The target is a bacterial nuclear transport factor 2 family protein.

Target sequence: MGGSYTMAFQDKTNELPSTIEAEQELRRINERWVAAVIGGDTATLDQLMADDCIFTYVLEGDDKTQFIRDIEAGDLKVDDLKRDNVEVRIYGSTGVLIALDTADWKYKGHYIKGHYRSMHVYSERDGIWQIVAIQSSPISMK

Starting nanobody, numbered sequentially along its chain: QVQLVESGGGLVQAEGSLRLSCLVSGDTFDDYVMGWYRQAPGKQREFVARISTTGRLDYADSVRGRFTISKDNSKKTLYLQMGSLQPEDTAVYYCRLARRRVYWGQGTQVTVSS

Predicted structure:
């Protein structure tokens, strides 16, 4: 009869309190991440992003280590990042955030203005949620 | 290919000190977040200390003020200086290097007798 199995996956009205708390935490981490990126706050970025986080923001930059180095060297600067339509989904100890980004940024002297569909993946490890992957895809705007 | 070899573990009386070393070979030493973790019998592996790629230091609350993480780039060695050791610090200690890939050492036993 799969009653207990079926109960766990019927609809969002049966959402567990821990799922609600996780969603709230991911939204807090996201707000802190956006502010830290704009501010060049690498101490906060180091805290929010897992040590093994993968994040390809340019061809030569595909992990947290290079991301932080580029910010501290002044090779990467995000002047503004406006994040809209934030959606969060929790899958146990994994979470996914999706957003529509409008960004003004600079890489090695080249100014870039773009629109992106962005995804952040989070993992809860040792009671702490951190970003473990980031990917942004350019999109066309009218 | 990255290899990590821990050393410096052993038996020590409570309030004693030990220094653990982790020798890194096979890759660029400075490119990784470096850290120490430990696992006591019957428990999950837990964080002890780390150095970020920019030199920021972090410690678990249970060891703050007693343990000091450091590194020597010329020797490609990560250190953990452990002071004021207590029986609760008894564990296998592992060094860890992390970037896109994560590497672990084989571990070194630290036993603190009362």
């Amino acid at each position: 009869m799969g009653g207990s199995y079926t109960m766990a996956f019927q609809d969002k009205t049966n959402e567990l309190p821990s799922t609600i708390e996780a969603e709230q935490e991911l939204r807090r981490i996201n707000e802190r991440w956006v502010a830290a990126v704009i501010g060049g706050d690498t101490a906060t970025l180091d805290q929010l992003m897992a040590d093994d986080c993968i994040f390809t923001y340019v061809l030569e930059g595909d992990d947290k280590t290079q991301f932080i180095r580029d910010i501290e060297a002044g090779d990467l600067k995000v002047d503004d990042l406006k994040r809209d339509n934030v959606e969060v989904r929790i899958y146990g100890s994994t979470g996914v955030l999706i957003a529509l980004d409008t960004a003004d940024w600079k890489y090695k002297g080249h100014y870039i203005k773009g629109h992106y569909r962005s995804m952040h993946v989070y993992s809860e490890r040792d009671g702490i949620w951190q970003i473990v992957a980031i990917q942004s895809s350019p999109i066309s705007m009218k | 290919q990255v290899q990590l070899v821990e050393s410096g573990g052993g038996l020590v009386q409570a309030e004693g000190s030990l220094r653990l070393s982790c020798l890194v070979s096979g890759d660029t030493f400075d490119d990784y977040v470096m850290g120490w973790y430990r696992q006591a019998p019957g428990k999950q592996r837990e964080f002890v200390a780390r150095i970020s790629t920019t030199g920021r230091l972090d410690y678990a609350d249970s060891v703050r003020g007693r343990f000091t993480i450091s590194k020597d780039n010329s020797k490609k060695t990560l250190y953990l200086q452990m002071g004021s050791l207590q029986p609760e610090d008894t564990a296998v200690y592992y060094c860890r290097l992390a970037r896109r890939r994560v590497y672990w050492g084989q571990g070194t036993q630290v036993t603190v007798s009362s």

All structures and outcomes here are predicted by a model, and none has been measured in the laboratory.

The first mutant, T54->K in CDR2, underperforms the starting design in silico. The threonine rests against the target's E72, while the lysine forms a salt bridge with E72, hydrogen-bonds to target T42 and reaches target D46. Binder R99 also gains a hydrogen bond to target Q66. These contacts look favorable and do not explain the result, though confining a long, flexible side chain may carry a cost. The starting design remains the current lead.

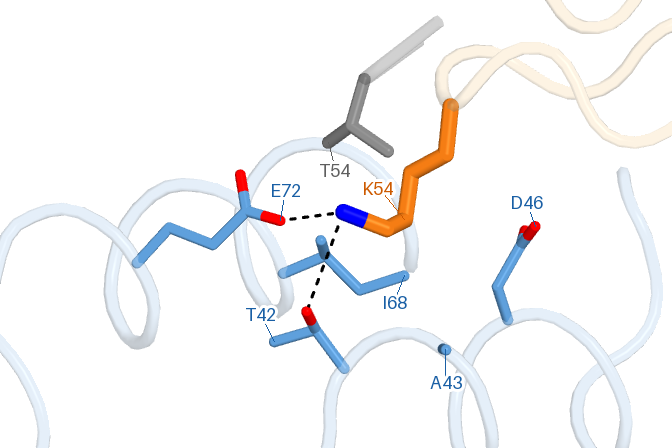
T54->K is shown with the old side chain in gray, the new one in orange, and target residues T42, A43, D46, I68 and E72 in blue. These views use one predicted model apiece and draw its polar contacts as dashes; the text goes by what most predictions agree on, which may be fewer bonds.

With R99->S in CDR3, predicted affinity falls. The arginine lies along target D63 and T65 and pairs its charge with D63. Serine, short and neutral, only grazes this surface, and the salt bridge from binder R96 to target D51 disappears too. Although R99 sits near the target's positive R69, its interactions seem to outweigh that repulsion.

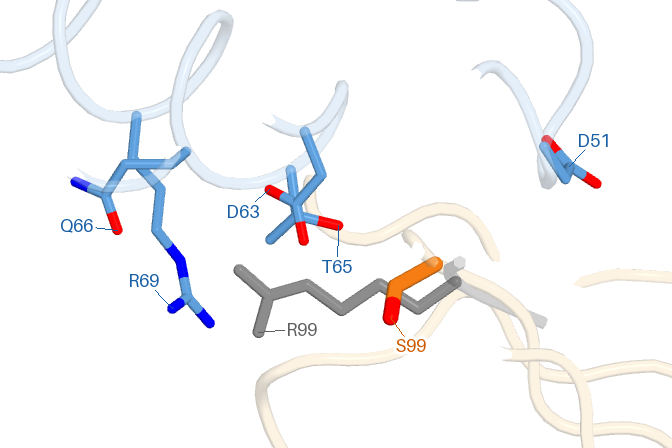
R99->S is shown among target residues D51, D63, T65, Q66 and R69.

A mutant combining R50->K, S52->N and R96->N is far less likely to bind, by the model. In the current lead, R50 of CDR2 forms salt bridges with target D46 and D51, R96 of CDR3 also pairs with D51, and S52 just brushes D46. The mutant cannot be placed reliably on the target, so its contacts are unknown. Disrupted charge pairing around D51 is a plausible cause, but no single swap can be blamed.

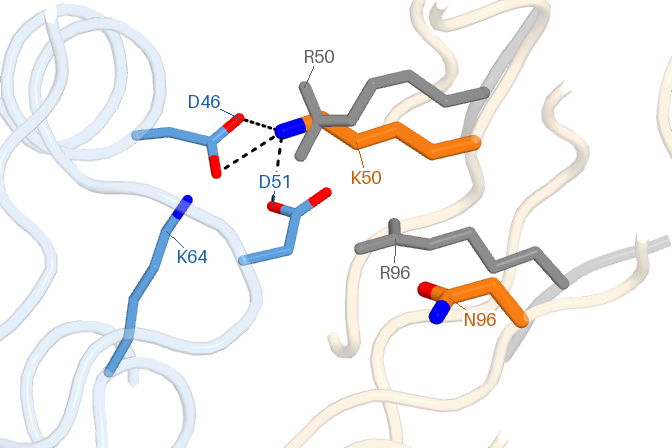
R50->K and R96->N appear beside target D46, D51 and K64.

R100->H in CDR3 is expected to give a weaker binder. The arginine lies against target I54 and D63 and engages target D62 through both a salt bridge and a hydrogen bond to its backbone. Histidine retains only the contact with D63. Shorter and mostly uncharged at neutral pH, it probably cannot serve this acidic loop as arginine does.

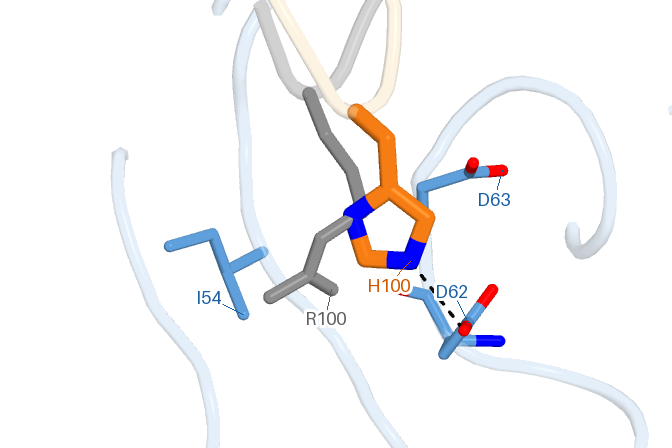
R100->H is drawn with target I54, D62 and D63.

At the same position, R100->S also underperforms the current lead in silico. This time the model settles on no dependable arrangement of the complex. Serine lacks the length that carries arginine to target I54 and the charge that attracts target D62, so both replacements suggest a need for a long, positive side chain. R100 stays.

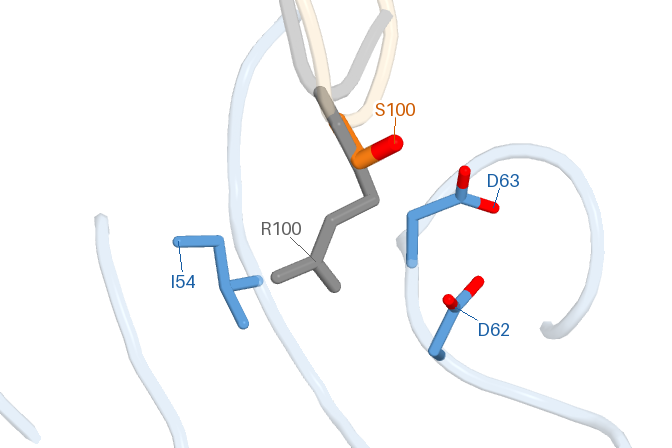
R100->S is seen against target I54, D62 and D63.

D31->E in CDR1 leaves predicted affinity about the same. The aspartate forms a salt bridge with target R69, whereas glutamate, one carbon longer, only skims R69 and nearby T65. Meanwhile binder R56 picks up a hydrogen bond to target T42, which may offset the loss. Keeping a charge does not guarantee keeping its salt bridge, and the swap is not carried forward.

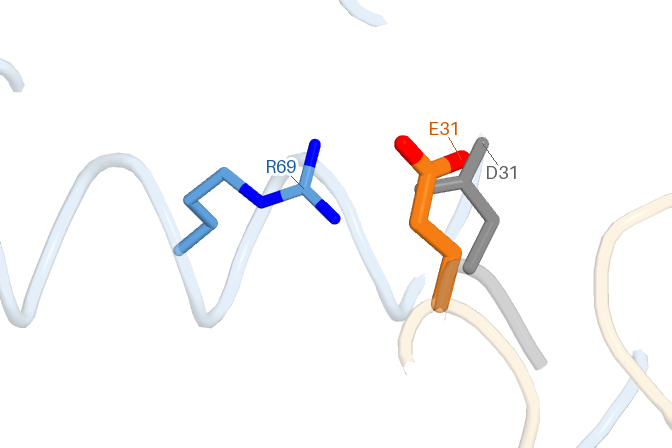
D31->E is shown next to target R69.

The CDR2 charge reversal D58->R performs on a par with the current lead in silico. The aspartate sits near target D46, a potentially repulsive pairing. Arginine removes that pairing but finds no stable partner on the target. The repulsion may simply be mild, and the current lead keeps D58.

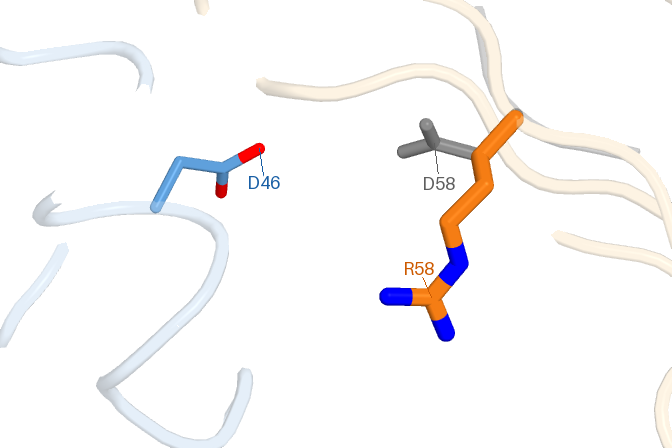
D58->R appears alongside target D46.

With V102->F in CDR3, predicted affinity rises. Valine contacts only target D52, while the phenylalanine ring spans D52 and target R125. Binder R96 also no longer sits close to the like-charged R125. A flat aromatic ring suits an arginine neighbor, and the broader contact probably contributes to the gain. This mutant becomes the current lead.

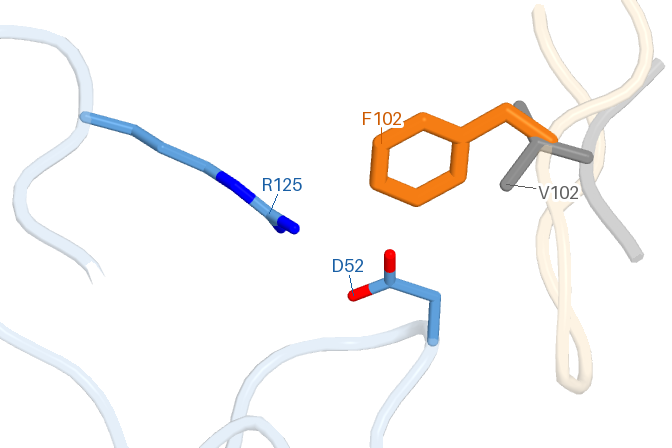
V102->F is drawn with target D52 and R125.

Added to that design, T54->S outperforms it in silico. In this background the threonine makes only glancing contact with I68 and E72 on a target helix, whereas serine hydrogen-bonds to E72. Both side chains carry a hydroxyl, so losing the methyl group may let it turn toward the carboxylate. S54 joins F102 in the current lead.

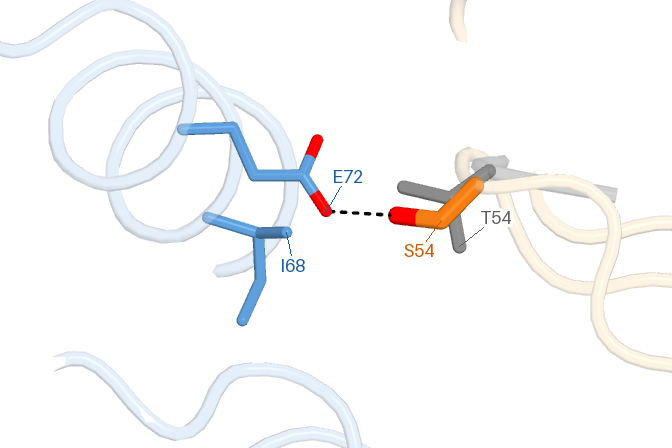
T54->S is shown beside target I68 and E72.

D30->E in CDR1 makes the nanobody about as likely to bind as before, by the model. D30 hydrogen-bonds to target R69 through its backbone, and with glutamate only a faint contact remains. That bond seems to contribute little, and the current lead is unchanged.

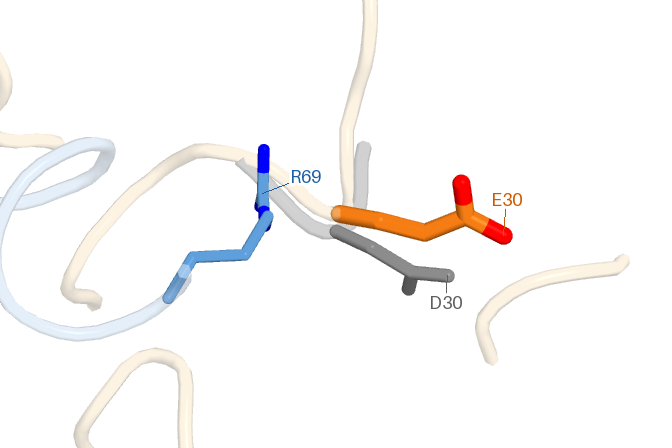
D30->E is seen near target R69.

The mutant carrying T28->N, D30->E and R101->K is expected to be a stronger binder. Position 28 in CDR1 has no lasting contact with the target before or after. E30 again gives up the backbone hydrogen bond to target R69, and K101 in CDR3 brushes target D52 as lightly as the arginine does. The contacts do not account for the gain. D30->E alone is neutral, and the other swaps are not tested separately, so the credit goes to the set, and all three enter the current lead.

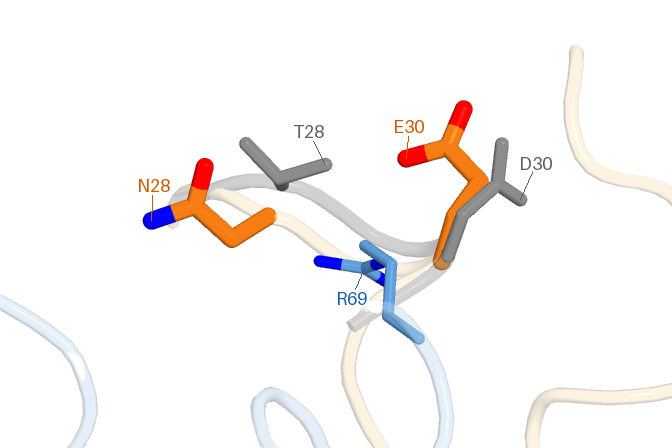
D30->E and T28->N are drawn with target R69.

Predicted affinity falls sharply with R99->N. The salt bridge to target D63 and the close fit against D63 and T65 give way to marginal contacts with target D51, D52, C53 and D63. Binder T53 settles against T65, evidently without making up the difference. Like serine at this position, asparagine is short and neutral, which supports the idea that reach and positive charge matter here.

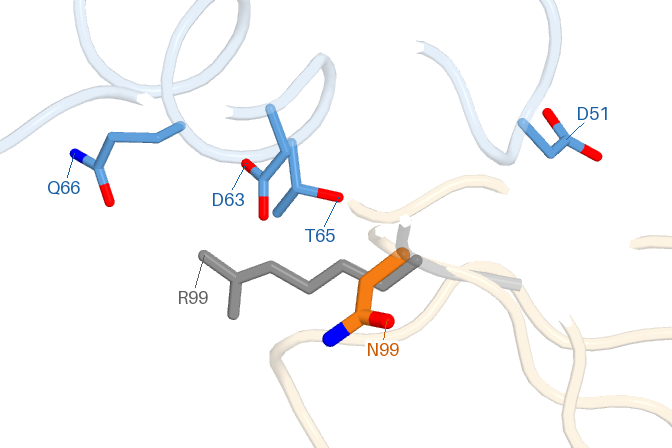
R99->N appears among target D51, D63, T65 and Q66.

F102->A underperforms the current lead by a wide margin in silico. The ring covers target D52 and R125, while alanine makes no sustained contact at all. Binder R100 also loses its contact with target I54, so the ring may help position the neighboring part of CDR3. Together with the valine comparison, this suggests that the site rewards a side chain large enough to span D52 and R125.

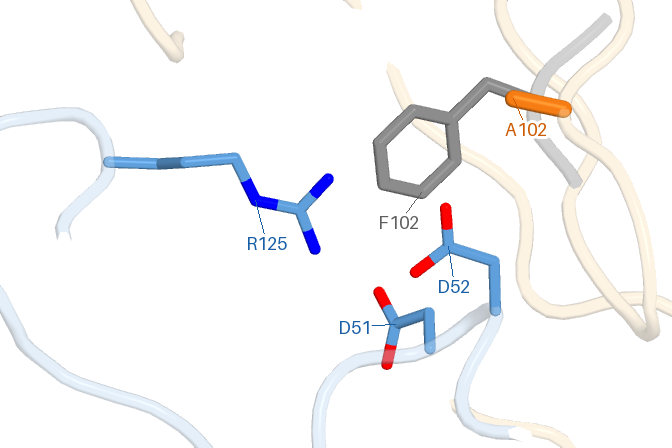
F102->A is shown with target D51, D52 and R125.

Combining D31->Q, S54->D and F102->W gives a mutant that is much less likely to bind, by the model. No trustworthy complex emerges, so only the old contacts offer clues. Glutamine removes the charge that pairs with target R69, aspartate puts a negative charge where serine hydrogen-bonds to target E72, and tryptophan may be too bulky against target D52 and R125. Any of these could contribute, and the effect of tryptophan alone remains unknown.

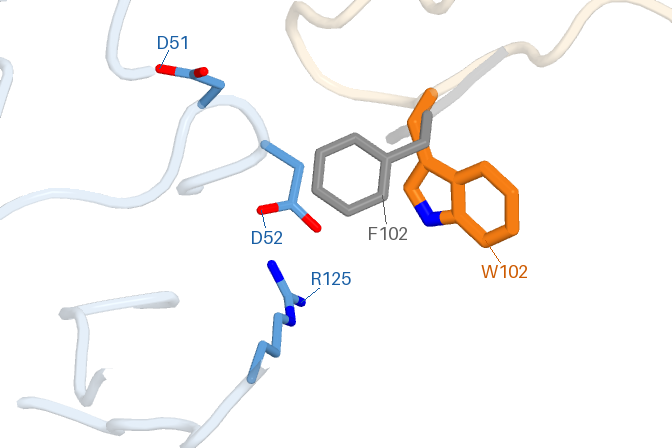
F102->W is shown near target D51, D52 and R125, with the mutant superimposed on the earlier design's pose.

S54->A, R99->Y and R100->Y together are expected to produce a far weaker binder. The current lead uses these positions for a hydrogen bond to target E72 and salt bridges to target D63 and D62. The mutant's placement is too uncertain to read new contacts from, but alanine has no hydroxyl and tyrosine offers bulk without positive charge. Losing the attraction to the acidic loop would fit the earlier arginine swaps, although the three effects cannot be separated.

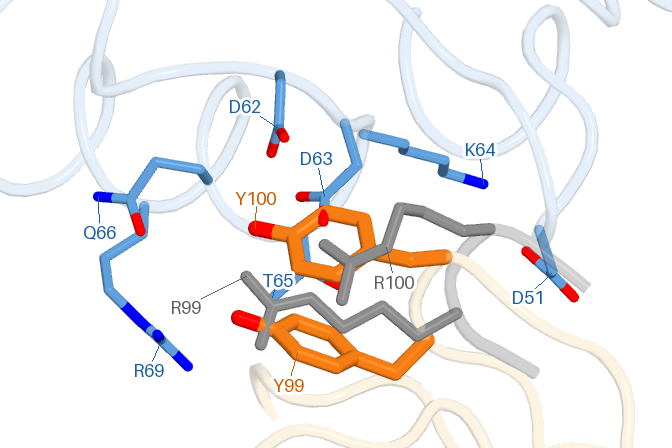
R99->Y and R100->Y are overlaid on the earlier design's pose, with target residues including D62, D63, T65 and R69.

With S54->R, predicted affinity falls. Serine's hydrogen bond to target E72 is replaced by a salt bridge and close contact with the same residue, which on paper looks attractive. Yet lysine also forms that bridge and also loses ground in the model. A reasonable inference is that restraining and partly desolvating a long, charged side chain here costs more than the bridge returns. S54 stays.

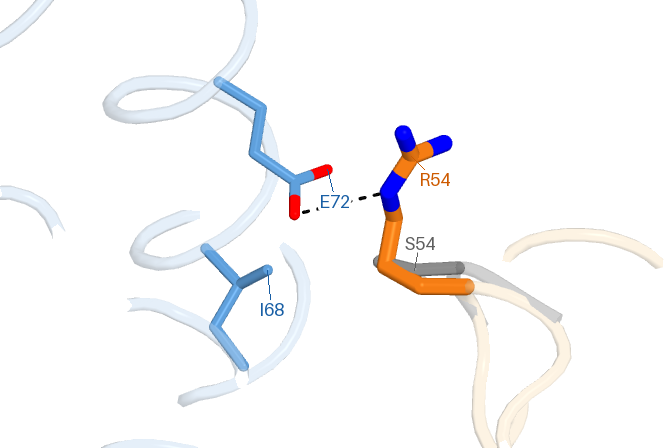
S54->R is drawn beside target I68 and E72.

R96->P, at the base of CDR3, underperforms heavily in silico. The arginine forms a salt bridge with target D51, and the proline mutant has no well-defined position on the target. Proline removes the charge, restricts the backbone and eliminates a backbone hydrogen-bond donor. The damage could therefore come from the missing bridge, a distorted loop or both.

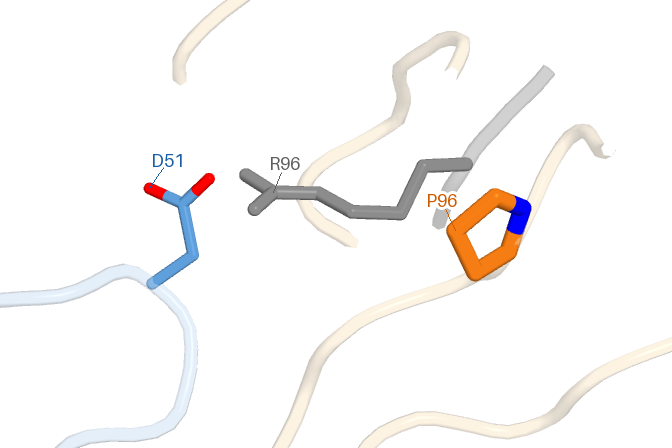
R96->P appears next to target D51.

S52->F in CDR2 leaves predicted affinity essentially level. Serine hardly reaches target D46, while the ring rests against it. In exchange, binder R50 loses its salt bridge to D46, along with its unfavorable closeness to target K64, and binder S54 loses its hydrogen bond to target E72. Gains and losses appear to cancel, and the swap is not kept.

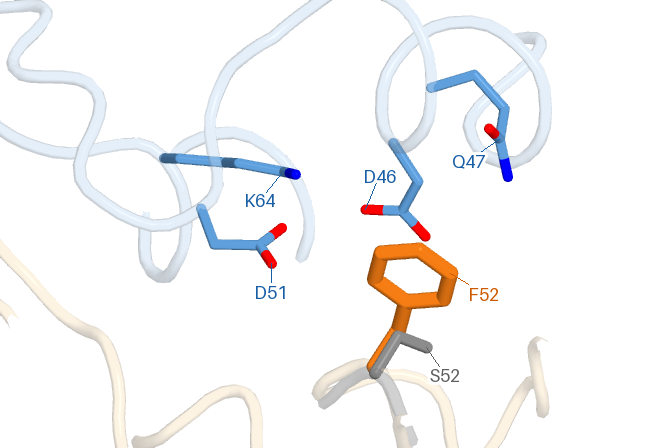
S52->F is shown among target D46, Q47, D51 and K64.

The best design overall carries T28->N, D30->E, T54->S, R101->K and V102->F. It is expected to be a much stronger binder than the starting nanobody, and its interface is modelled with confidence.

Final sequence: QVQLVESGGGLVQAEGSLRLSCLVSGDNFEDYVMGWYRQAPGKQREFVARISTSGRLDYADSVRGRFTISKDNSKKTLYLQMGSLQPEDTAVYYCRLARRKFYWGQGTQVTVSS

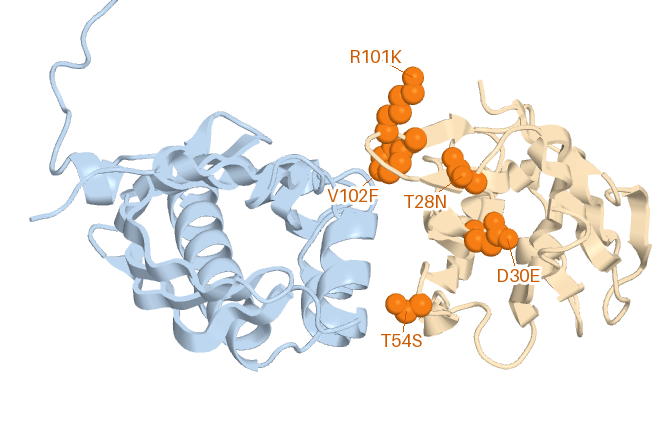
The whole final complex is shown with the target in pale blue, the binder in pale orange and the side chains that differ from the start as orange spheres.

The predictions favor a binder that meets this target's aspartates with arginines. In CDR3, R96 pairs with target D51, R99 with D63 and R100 with D62, while R50 in CDR2 bridges target D46 and D51. The evidence is clearest for R99 and R100, where single swaps to shorter, largely neutral residues lower predicted affinity. It is less direct for R50, changed only in combination, and for R96, changed alone only to proline.

Around that charged core, the model prefers phenylalanine at binder position 102, spanning target D52 and R125, and a small hydroxyl side chain at position 54, hydrogen-bonding to target E72. Binder D31 pairs with target R69, though glutamate is tolerated there. Binder V33 and A98 sit against target D51, and binder R56 against target A43, but their preferences are untested. N28, E30 and K101 are favored as a group, for reasons the contacts do not reveal.

The predictions argue against removing the core arginines, putting proline at 96, shrinking residue 102 or placing a long, positive side chain at 54. They also show little return from reversing the charge at binder position 58 or adding bulk at 52. A new salt bridge or a larger contact is worth keeping only when the modelled complex as a whole improves.